Binding a helical face of a Lachnospiraceae protein

A protein face that mixes hydrophobic and charged side chains poses a chemical problem: a binder must cover the oily groups without burying the charges unpaired. The target here, a CXXX repeat peptide modification system protein from Lachnospiraceae (possibly one domain of it), offered such a face, built mostly from helices.

Target sequence: MKQINLKSISVEESKEVEKIYEDLNTSKVLFKLLATSDKEYIRNELLYCDIKKDYEIAQKKYSNWWSDIVERYGLDKSKQQEYVVDFNSHVIFKFQE

Starting antibody Fv, heavy and light variable domains: VH: QVQLVQSGAEVKKPGSSVKVSCKASGYTFTKSLLHWVRQAPGQGLEWMGWIYARGDITQYNEKFKGRVTITADKSTSTAYMELSSLRSEDTAVYYCARLQVGFDYWGQGTTVTVSS VL: DIQMTQSPSSLSASVGDRVTITCKASQNVGDWLAWYQQKPGKAPKSLISSNSPFHSGVPSRFSGSGSGTDFTLTISSLQPEDFATYFCQQYFSFPSTFGQGTKVEIK

In silico complex, binder last:
Amino acid sequence: MKQINLKSISVEESKEVEKIYEDLNTSKVLFKLLATSDKEYIRNELLYCDIKKDYEIAQKKYSNWWSDIVERYGLDKSKQQEYVVDFNSHVIFKFQE
Amino acid sequence: QVQLVQSGAEVKKPGSSVKVSCKASGYTFTKSLLHWVRQAPGQGLEWMGWIYARGDITQYNEKFKGRVTITADKSTSTAYMELSSLRSEDTAVYYCARLQVGFDYWGQGTTVTVSS
Amino acid sequence: DIQMTQSPSSLSASVGDRVTITCKASQNVGDWLAWYQQKPGKAPKSLISSNSPFHSGVPSRFSGSGSGTDFTLTISSLQPEDFATYFCQQYFSFPSTFGQGTKVEIK
């Protein structure tokens, strides 16, 4: 797939969303483990709530980060879900359809 | 800068135990899964188990039949893997790795040699 | 356990060649597949994950495709630093399992 580069962002902005993305992925893996594993994880109700809370916080941060970036750099908000960050080059891009 | 720094190489006799450490830095240790994977000489990779340090939740590969124990010390952000009842076929490089999108960061490896 | 089978086990190639490595899962693993590069005496290095478009530090000549049971790693133009062993991994279910590896050697 071909990448179309849209805007360069700061290293700080890129590192911020990379950390949020890491939190989202950790929660995704943990939820998957709970869905496919034995009763032991379900019985740890406090841990499940902590994982869910972390996921919800990370989702909110991710949404806010994109909202801020789209406004700051004049990107098209209606196409926000098509945008991706390249953590190596610190560039917002999208895939050509 | 995510780093995973492991303890040094070990030479062990059959029937003994080994405990390998993995010190994490540059990320929130308690919010990630830390995995242990080994690789025998000239062989592929074999998953041993994981720990989620926040709740001391672990899962092990049943292949090891309770010989593996994974623990964590949250105050030092350090995970440990202990393999007991060592055999010559346990000679391998042992890695710790963080799971995010696949295993994105790996320790440098700890060589464990089991010989008479 | 889900078995991962790589093909080929080894190959010889020249700088500039297009290299294709396949990985087949014994069960559907969705998008929970990753590729690694390993050089002698070094830890594996993450290359590509099927469930993430974010790839820090990986040259654009590396691409992954596939989902479910059949996956492909492609190196579009082999470079001298790409001679290594490549592994696929499923992390859909645990125990997580790896392919046996594909050694890419200089022809």

Numbering ran sequentially along each chain, without an antibody scheme. All structures and effects on binding came from computational prediction, not laboratory measurement. Each design was made from, and compared with, the best so far, called the baseline.

1. Carrying heavy glutamine 59 to valine, the binder was predicted to be weaker than the baseline. Gln59, in CDR-H2, had only grazed target Leu33, and the mutant could not be placed reliably, so the contacts left the loss unexplained. Glutamine stayed.

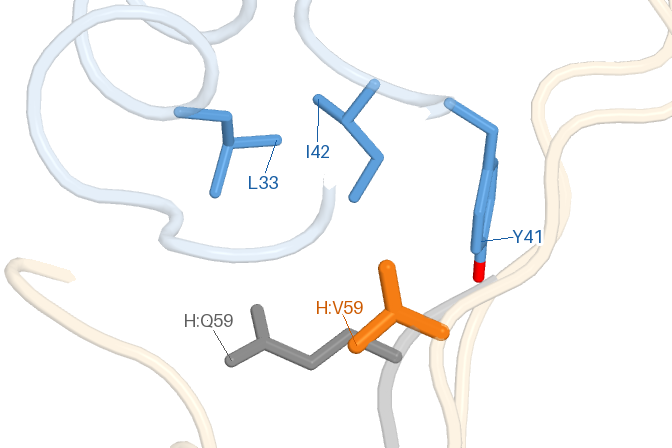
Heavy glutamine 59 to valine, with the old side chain gray, the new one orange, and target Leu33, Tyr41 and Ile42 blue. Throughout, dashed lines are the polar contacts of just the one model drawn; the text goes by what most predictions agree on, which may be fewer bonds.

2. For light serine 56 to threonine, the prediction was about the same binding. This CDR-L2 position exchanged faint contact with target Phe87 and Asn88 for a hydrogen bond to target Glu18. The new bond brought no evident advantage, and serine was retained.

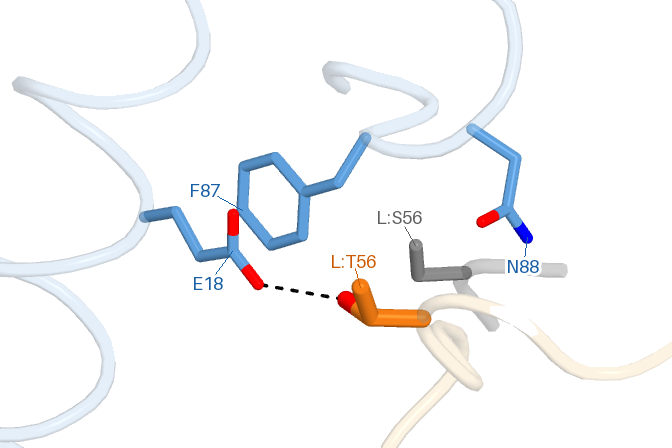
Light serine 56 to threonine, with target Glu18, Phe87 and Asn88.

3. Introducing heavy tryptophan 50 to glutamate and light asparagine 51 to phenylalanine sharply lowered predicted affinity. Heavy Trp50 had rested against target Leu33, while light Asn51 had skimmed target Tyr21. No reliable pose emerged, and both mutations were dropped. A charge beside leucine was a plausible cost, although the bulky phenylalanine could also have interfered.

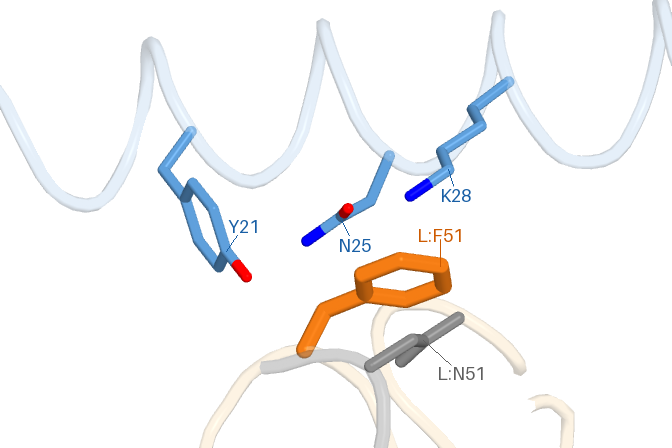
Light asparagine 51 to phenylalanine, laid onto the earlier pose, with target Tyr21, Asn25 and Lys28.

4. With light phenylalanine 54 to leucine and light phenylalanine 92 to tyrosine, the binder was expected to match the baseline. Light Leu54 packed against target Val85 and Phe87, where phenylalanine had made only marginal contact. Light Tyr92 still touched target Lys32 but lost the backbone hydrogen bond to it. Gain and loss may have cancelled, and neither mutation was kept.

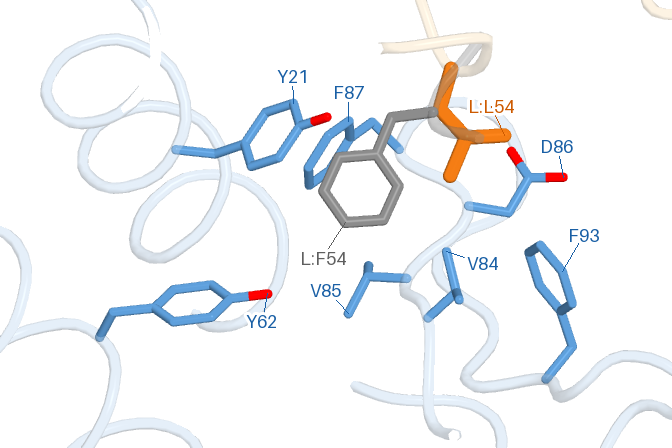
Light phenylalanine 54 to leucine, with target residues including Val84, Val85 and Phe87.

5. For heavy glutamine 100 to asparagine, the prediction was far better binding. Both CDR-H3 amides lay against target Glu22 and hydrogen bonded to target Thr26, but asparagine bonded to the backbone of Glu22 instead of that of Thr26. Elsewhere, heavy Trp50 and Gln59 reached target Ile42, and heavy Glu62 formed a salt bridge with target Lys39. Removing one methylene apparently let the wider interface settle. This became the baseline.

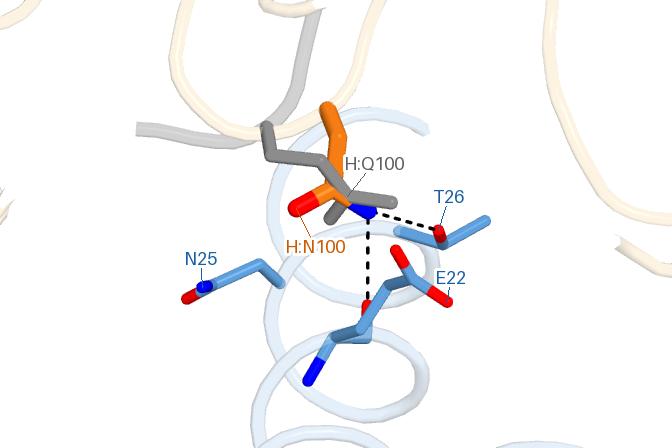
Heavy glutamine 100 to asparagine, with target Glu22, Asn25 and Thr26.

6. Introducing heavy glycine 26 to glutamate and heavy leucine 33 to tyrosine, both in CDR-H1, greatly reduced computed affinity. Position 26 made no lasting contact either way. Heavy Tyr33 kept leucine's contact with target Leu30, added target Thr26 and hydrogen bonded to target Asp54. However, the binder shifted, and heavy Trp50, heavy Tyr52 and light Trp32 each lost a contact, suggesting that the ring needed too much room. Both mutations were discarded.

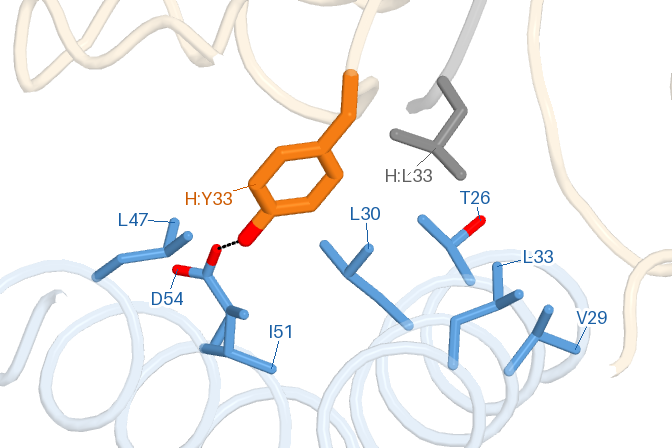
Heavy leucine 33 to tyrosine, with target residues including Thr26, Leu30 and Asp54.

7. Carrying heavy threonine 58 to aspartate, the binder was modelled as weaker. In CDR-H2, the backbone of Thr58 had hydrogen bonded to target Tyr41. Aspartate instead paired with target Lys39, which lost its bridge to heavy Glu62, while heavy Trp50 and Gln59 left target Ile42. The new charge seemed to compete for an occupied partner, and threonine stayed.

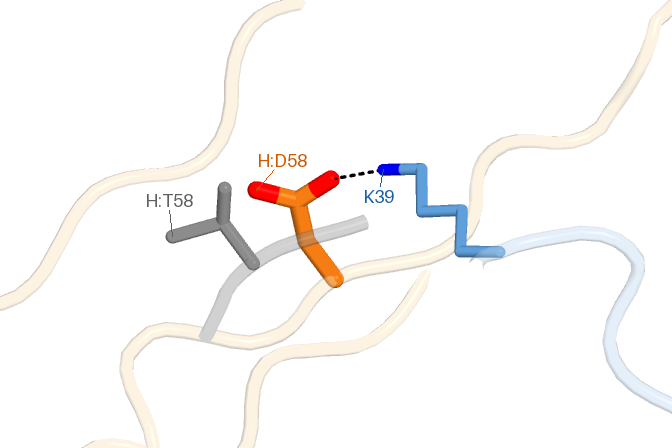
Heavy threonine 58 to aspartate, with target Lys39.

8. For light tryptophan 32 to phenylalanine with light phenylalanine 92 to tyrosine, the prediction was far worse binding. The CDR-L1 tryptophan had spanned target Lys28, Val29 and Lys32, but the smaller ring missed Val29. Light Tyr92 leaned on target Lys32, giving up a backbone hydrogen bond to it and contact with target Thr36. Design 4 had tolerated this tyrosine, which cast suspicion on the lost indole without proving it responsible. Neither mutation was kept.

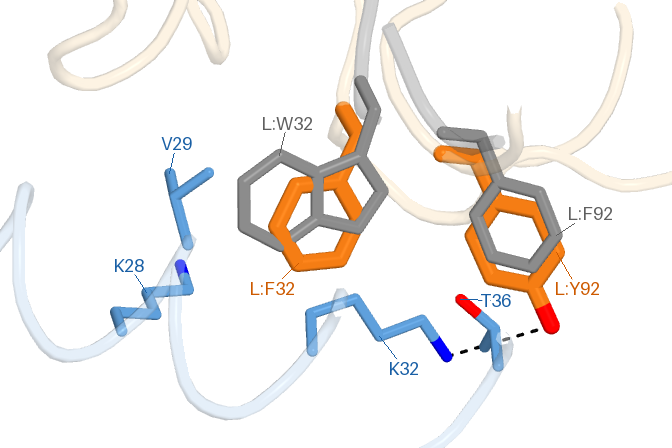
Light tryptophan 32 to phenylalanine and phenylalanine 92 to tyrosine, with target Lys28, Val29, Lys32 and Thr36.

9. Introducing heavy tryptophan 50 to phenylalanine and heavy valine 101 to threonine left predicted affinity about level. Heavy Phe50 held target Leu33 but not Ile42, and heavy Thr101 met target Asn25 as the similarly shaped valine had. Heavy Gln59 and Glu62 also lost their contacts from design 5, so these were apparently not essential. The baseline stood.

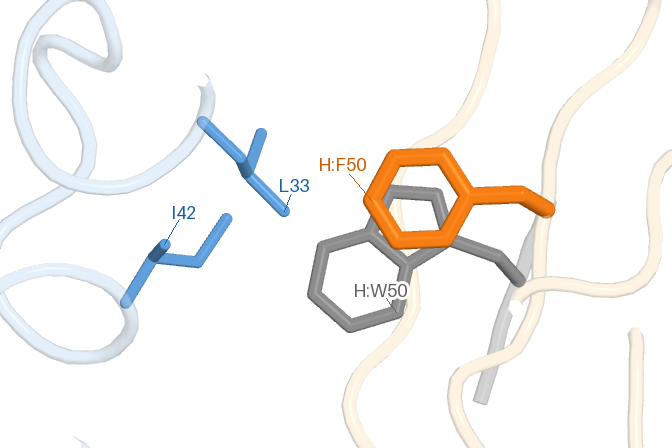
Heavy tryptophan 50 to phenylalanine, with target Leu33 and Ile42.

10. With heavy glycine 55 to tyrosine and light serine 52 to aspartate, the binder was predicted to be stronger. Where glycine had offered no stable contact, the CDR-H2 tyrosine covered target Leu46 and Leu47 and hydrogen bonded to target Asp50, a natural use of an oily ring with a polar tip. Light Asp52 turned a glancing contact with target Tyr21 into packing and a hydrogen bond. Either could have supplied the gain, and both entered the baseline.

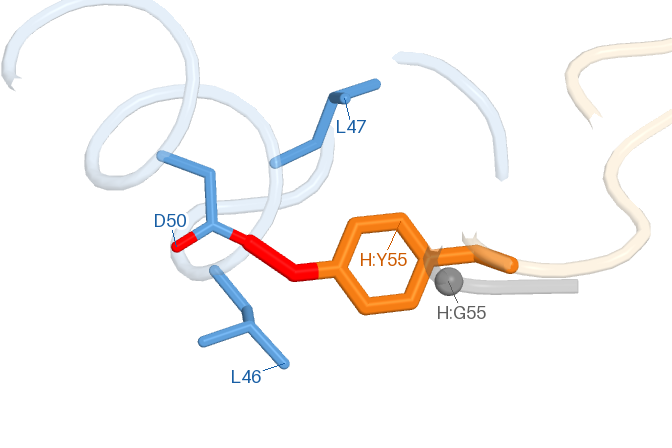
Heavy glycine 55 to tyrosine, with target Leu46, Leu47 and Asp50.

11. For heavy leucine 33 to arginine with heavy valine 101 to isoleucine, the computed result was much poorer binding. The original residues had touched target Leu30 and Asn25, respectively, and the mutant had no dependable pose. Burying a long, charged side chain near leucine was a likely penalty, though the isoleucine was not tested alone. Both were dropped.

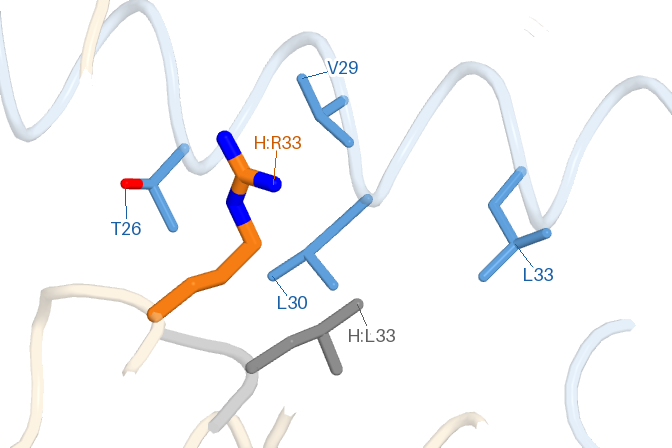
Heavy leucine 33 to arginine, with target Thr26, Val29, Leu30 and Leu33.

12. Introducing heavy asparagine 100 to glycine and light aspartate 31 to tryptophan cut predicted affinity severely. Asparagine's bonds to target Glu22 and Thr26 gave way to a backbone bond to target Asn25, and the binder moved, pulling heavy Leu99 off target Val29. Light position 31 had no persistent contact in either form, making the missing amide the likelier cause. Neither mutation was retained.

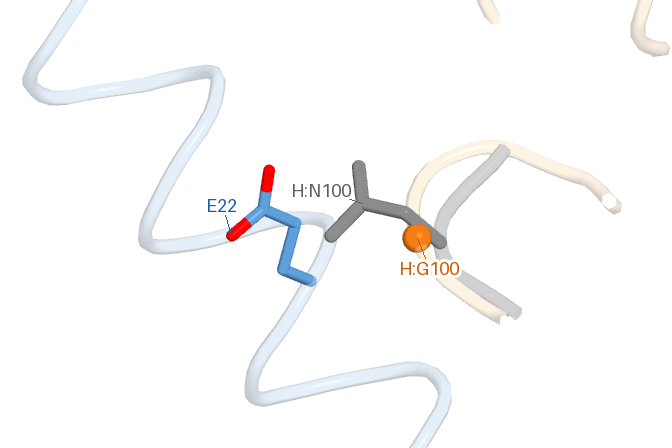
Heavy asparagine 100 to glycine, with the old binder laid onto the new pose beside target Glu22.

13. Carrying heavy serine 32 to isoleucine and heavy leucine 33 to arginine, the binder was expected to be far weaker. Serine had brushed target Thr26, and leucine had rested on target Leu30. As in design 11, no trustworthy pose emerged, pointing toward the shared arginine. The baseline was unchanged.

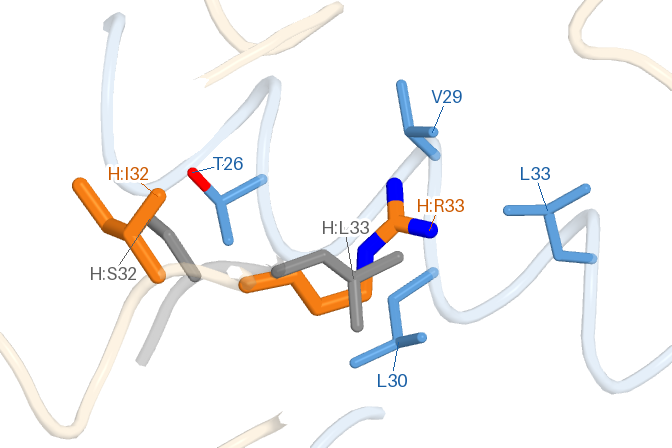
Heavy serine 32 to isoleucine and leucine 33 to arginine, with target Thr26, Val29, Leu30 and Leu33.

14. For heavy leucine 99 to phenylalanine, the prediction was far worse binding. This CDR-H3 position extended its reach from target Val29 to Leu30 and Leu33 as well. But the pose changed: heavy Trp50 lost target Leu33, heavy Tyr52 lost target Leu30, and heavy Arg54 lost its salt bridge to target Asp54. The ring apparently gained contacts by displacing its neighbours, and leucine stayed.

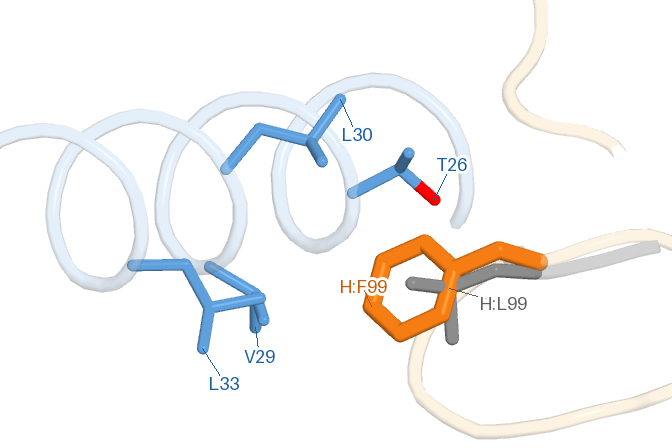
Heavy leucine 99 to phenylalanine, with the old binder laid onto the new pose beside target Thr26, Val29, Leu30 and Leu33.

15. Introducing heavy tyrosine 52 to proline and light phenylalanine 92 to methionine lowered modelled affinity. Proline still touched target Leu30, and methionine kept the backbone bond to target Lys32 but lost target Thr36. Despite new CDR-H1 contacts, links to target Lys39, Tyr41 and Ile42 disappeared, and heavy Lys31 approached the like-charged target Lys19. Proline may have reshaped CDR-H2, but its effect was not isolated. Both were discarded.

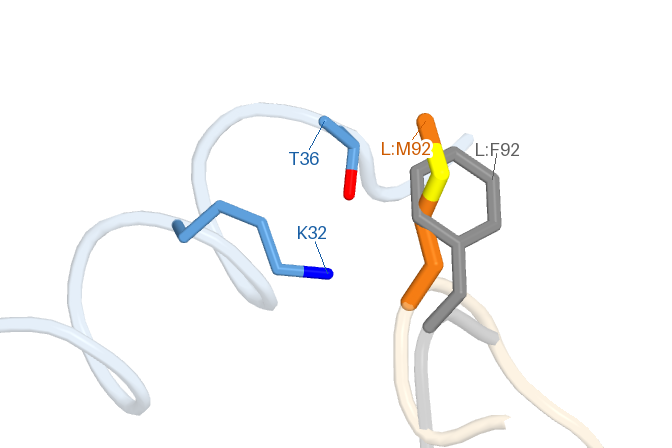
Light phenylalanine 92 to methionine, with target Lys32 and Thr36.

16. With heavy serine 32 to isoleucine and heavy isoleucine 57 to leucine, the binder was predicted to be stronger. Heavy Ile32 packed against target Glu22, where serine had only skimmed target Thr26. Heavy Leu57 kept target Tyr41 and added target Ile42 and Glu45, perhaps because leucine branches farther from the backbone. Both were kept, with the credit unresolved. That Ile32 was acceptable here further implicated the arginine in design 13.

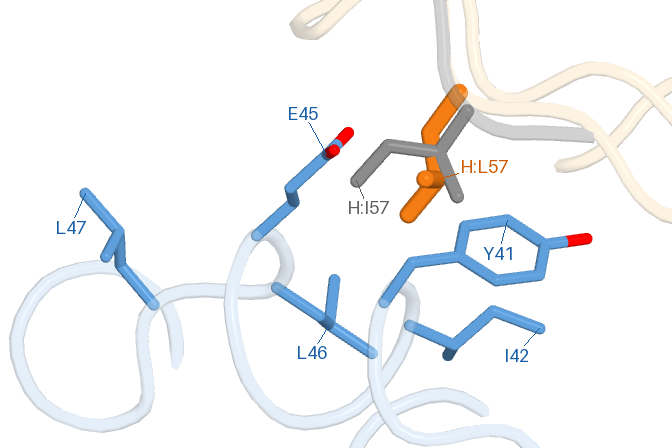
Heavy isoleucine 57 to leucine, with target Tyr41, Ile42, Glu45, Leu46 and Leu47.

Design 16 was the best overall, with a confidently modelled interface and far better predicted binding than the start. It carried the new residues heavy Ile32, Tyr55, Leu57 and Asn100, and light Asp52.

Final sequence: VH: QVQLVQSGAEVKKPGSSVKVSCKASGYTFTKILLHWVRQAPGQGLEWMGWIYARYDLTQYNEKFKGRVTITADKSTSTAYMELSSLRSEDTAVYYCARLNVGFDYWGQGTTVTVSS VL: DIQMTQSPSSLSASVGDRVTITCKASQNVGDWLAWYQQKPGKAPKSLISSNDPFHSGVPSRFSGSGSGTDFTLTISSLQPEDFATYFCQQYFSFPSTFGQGTKVEIK

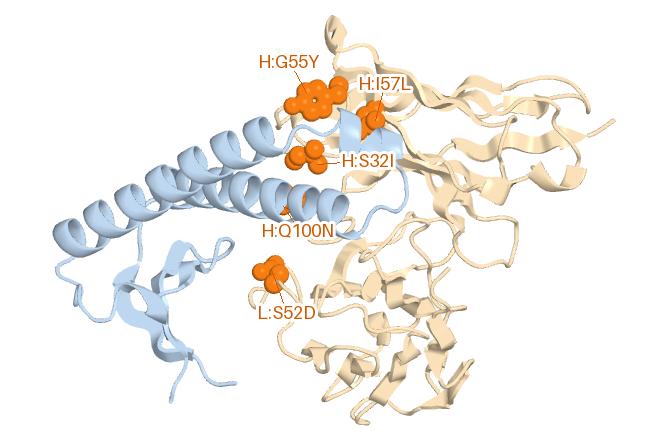
The whole final complex, with the target pale blue, the binder pale orange, and side chains that differ from the start as orange spheres.

The predictions favored hydrophobic side chains of fitting size over target Val29, Leu30 and Leu33: heavy Leu99 and Tyr52, light Trp32 and Phe94, and an aromatic ring at heavy position 50. The clearest single preference was a short amide at heavy position 100, bonding to target Glu22 and Thr26. Around this centre, heavy Lys31, Arg54, Glu62 and Arg98 paired with target Asp23, Asp54, Lys39 and Glu22, respectively, and the backbone of light Phe92 held target Lys32. Further gains came in pairs that extended the edges: heavy Tyr55 with light Asp52, and the aliphatic heavy Ile32 with Leu57.

The predictions disfavored phenylalanine at heavy position 99, aspartate at 58 and valine at 59. They also went against combinations that put bulk or charge at heavy position 33, placed an acid at heavy position 50, or removed heavy Asn100, heavy Tyr52 or light Trp32. Overall, they favored extending the rim while leaving the centre uncrowded.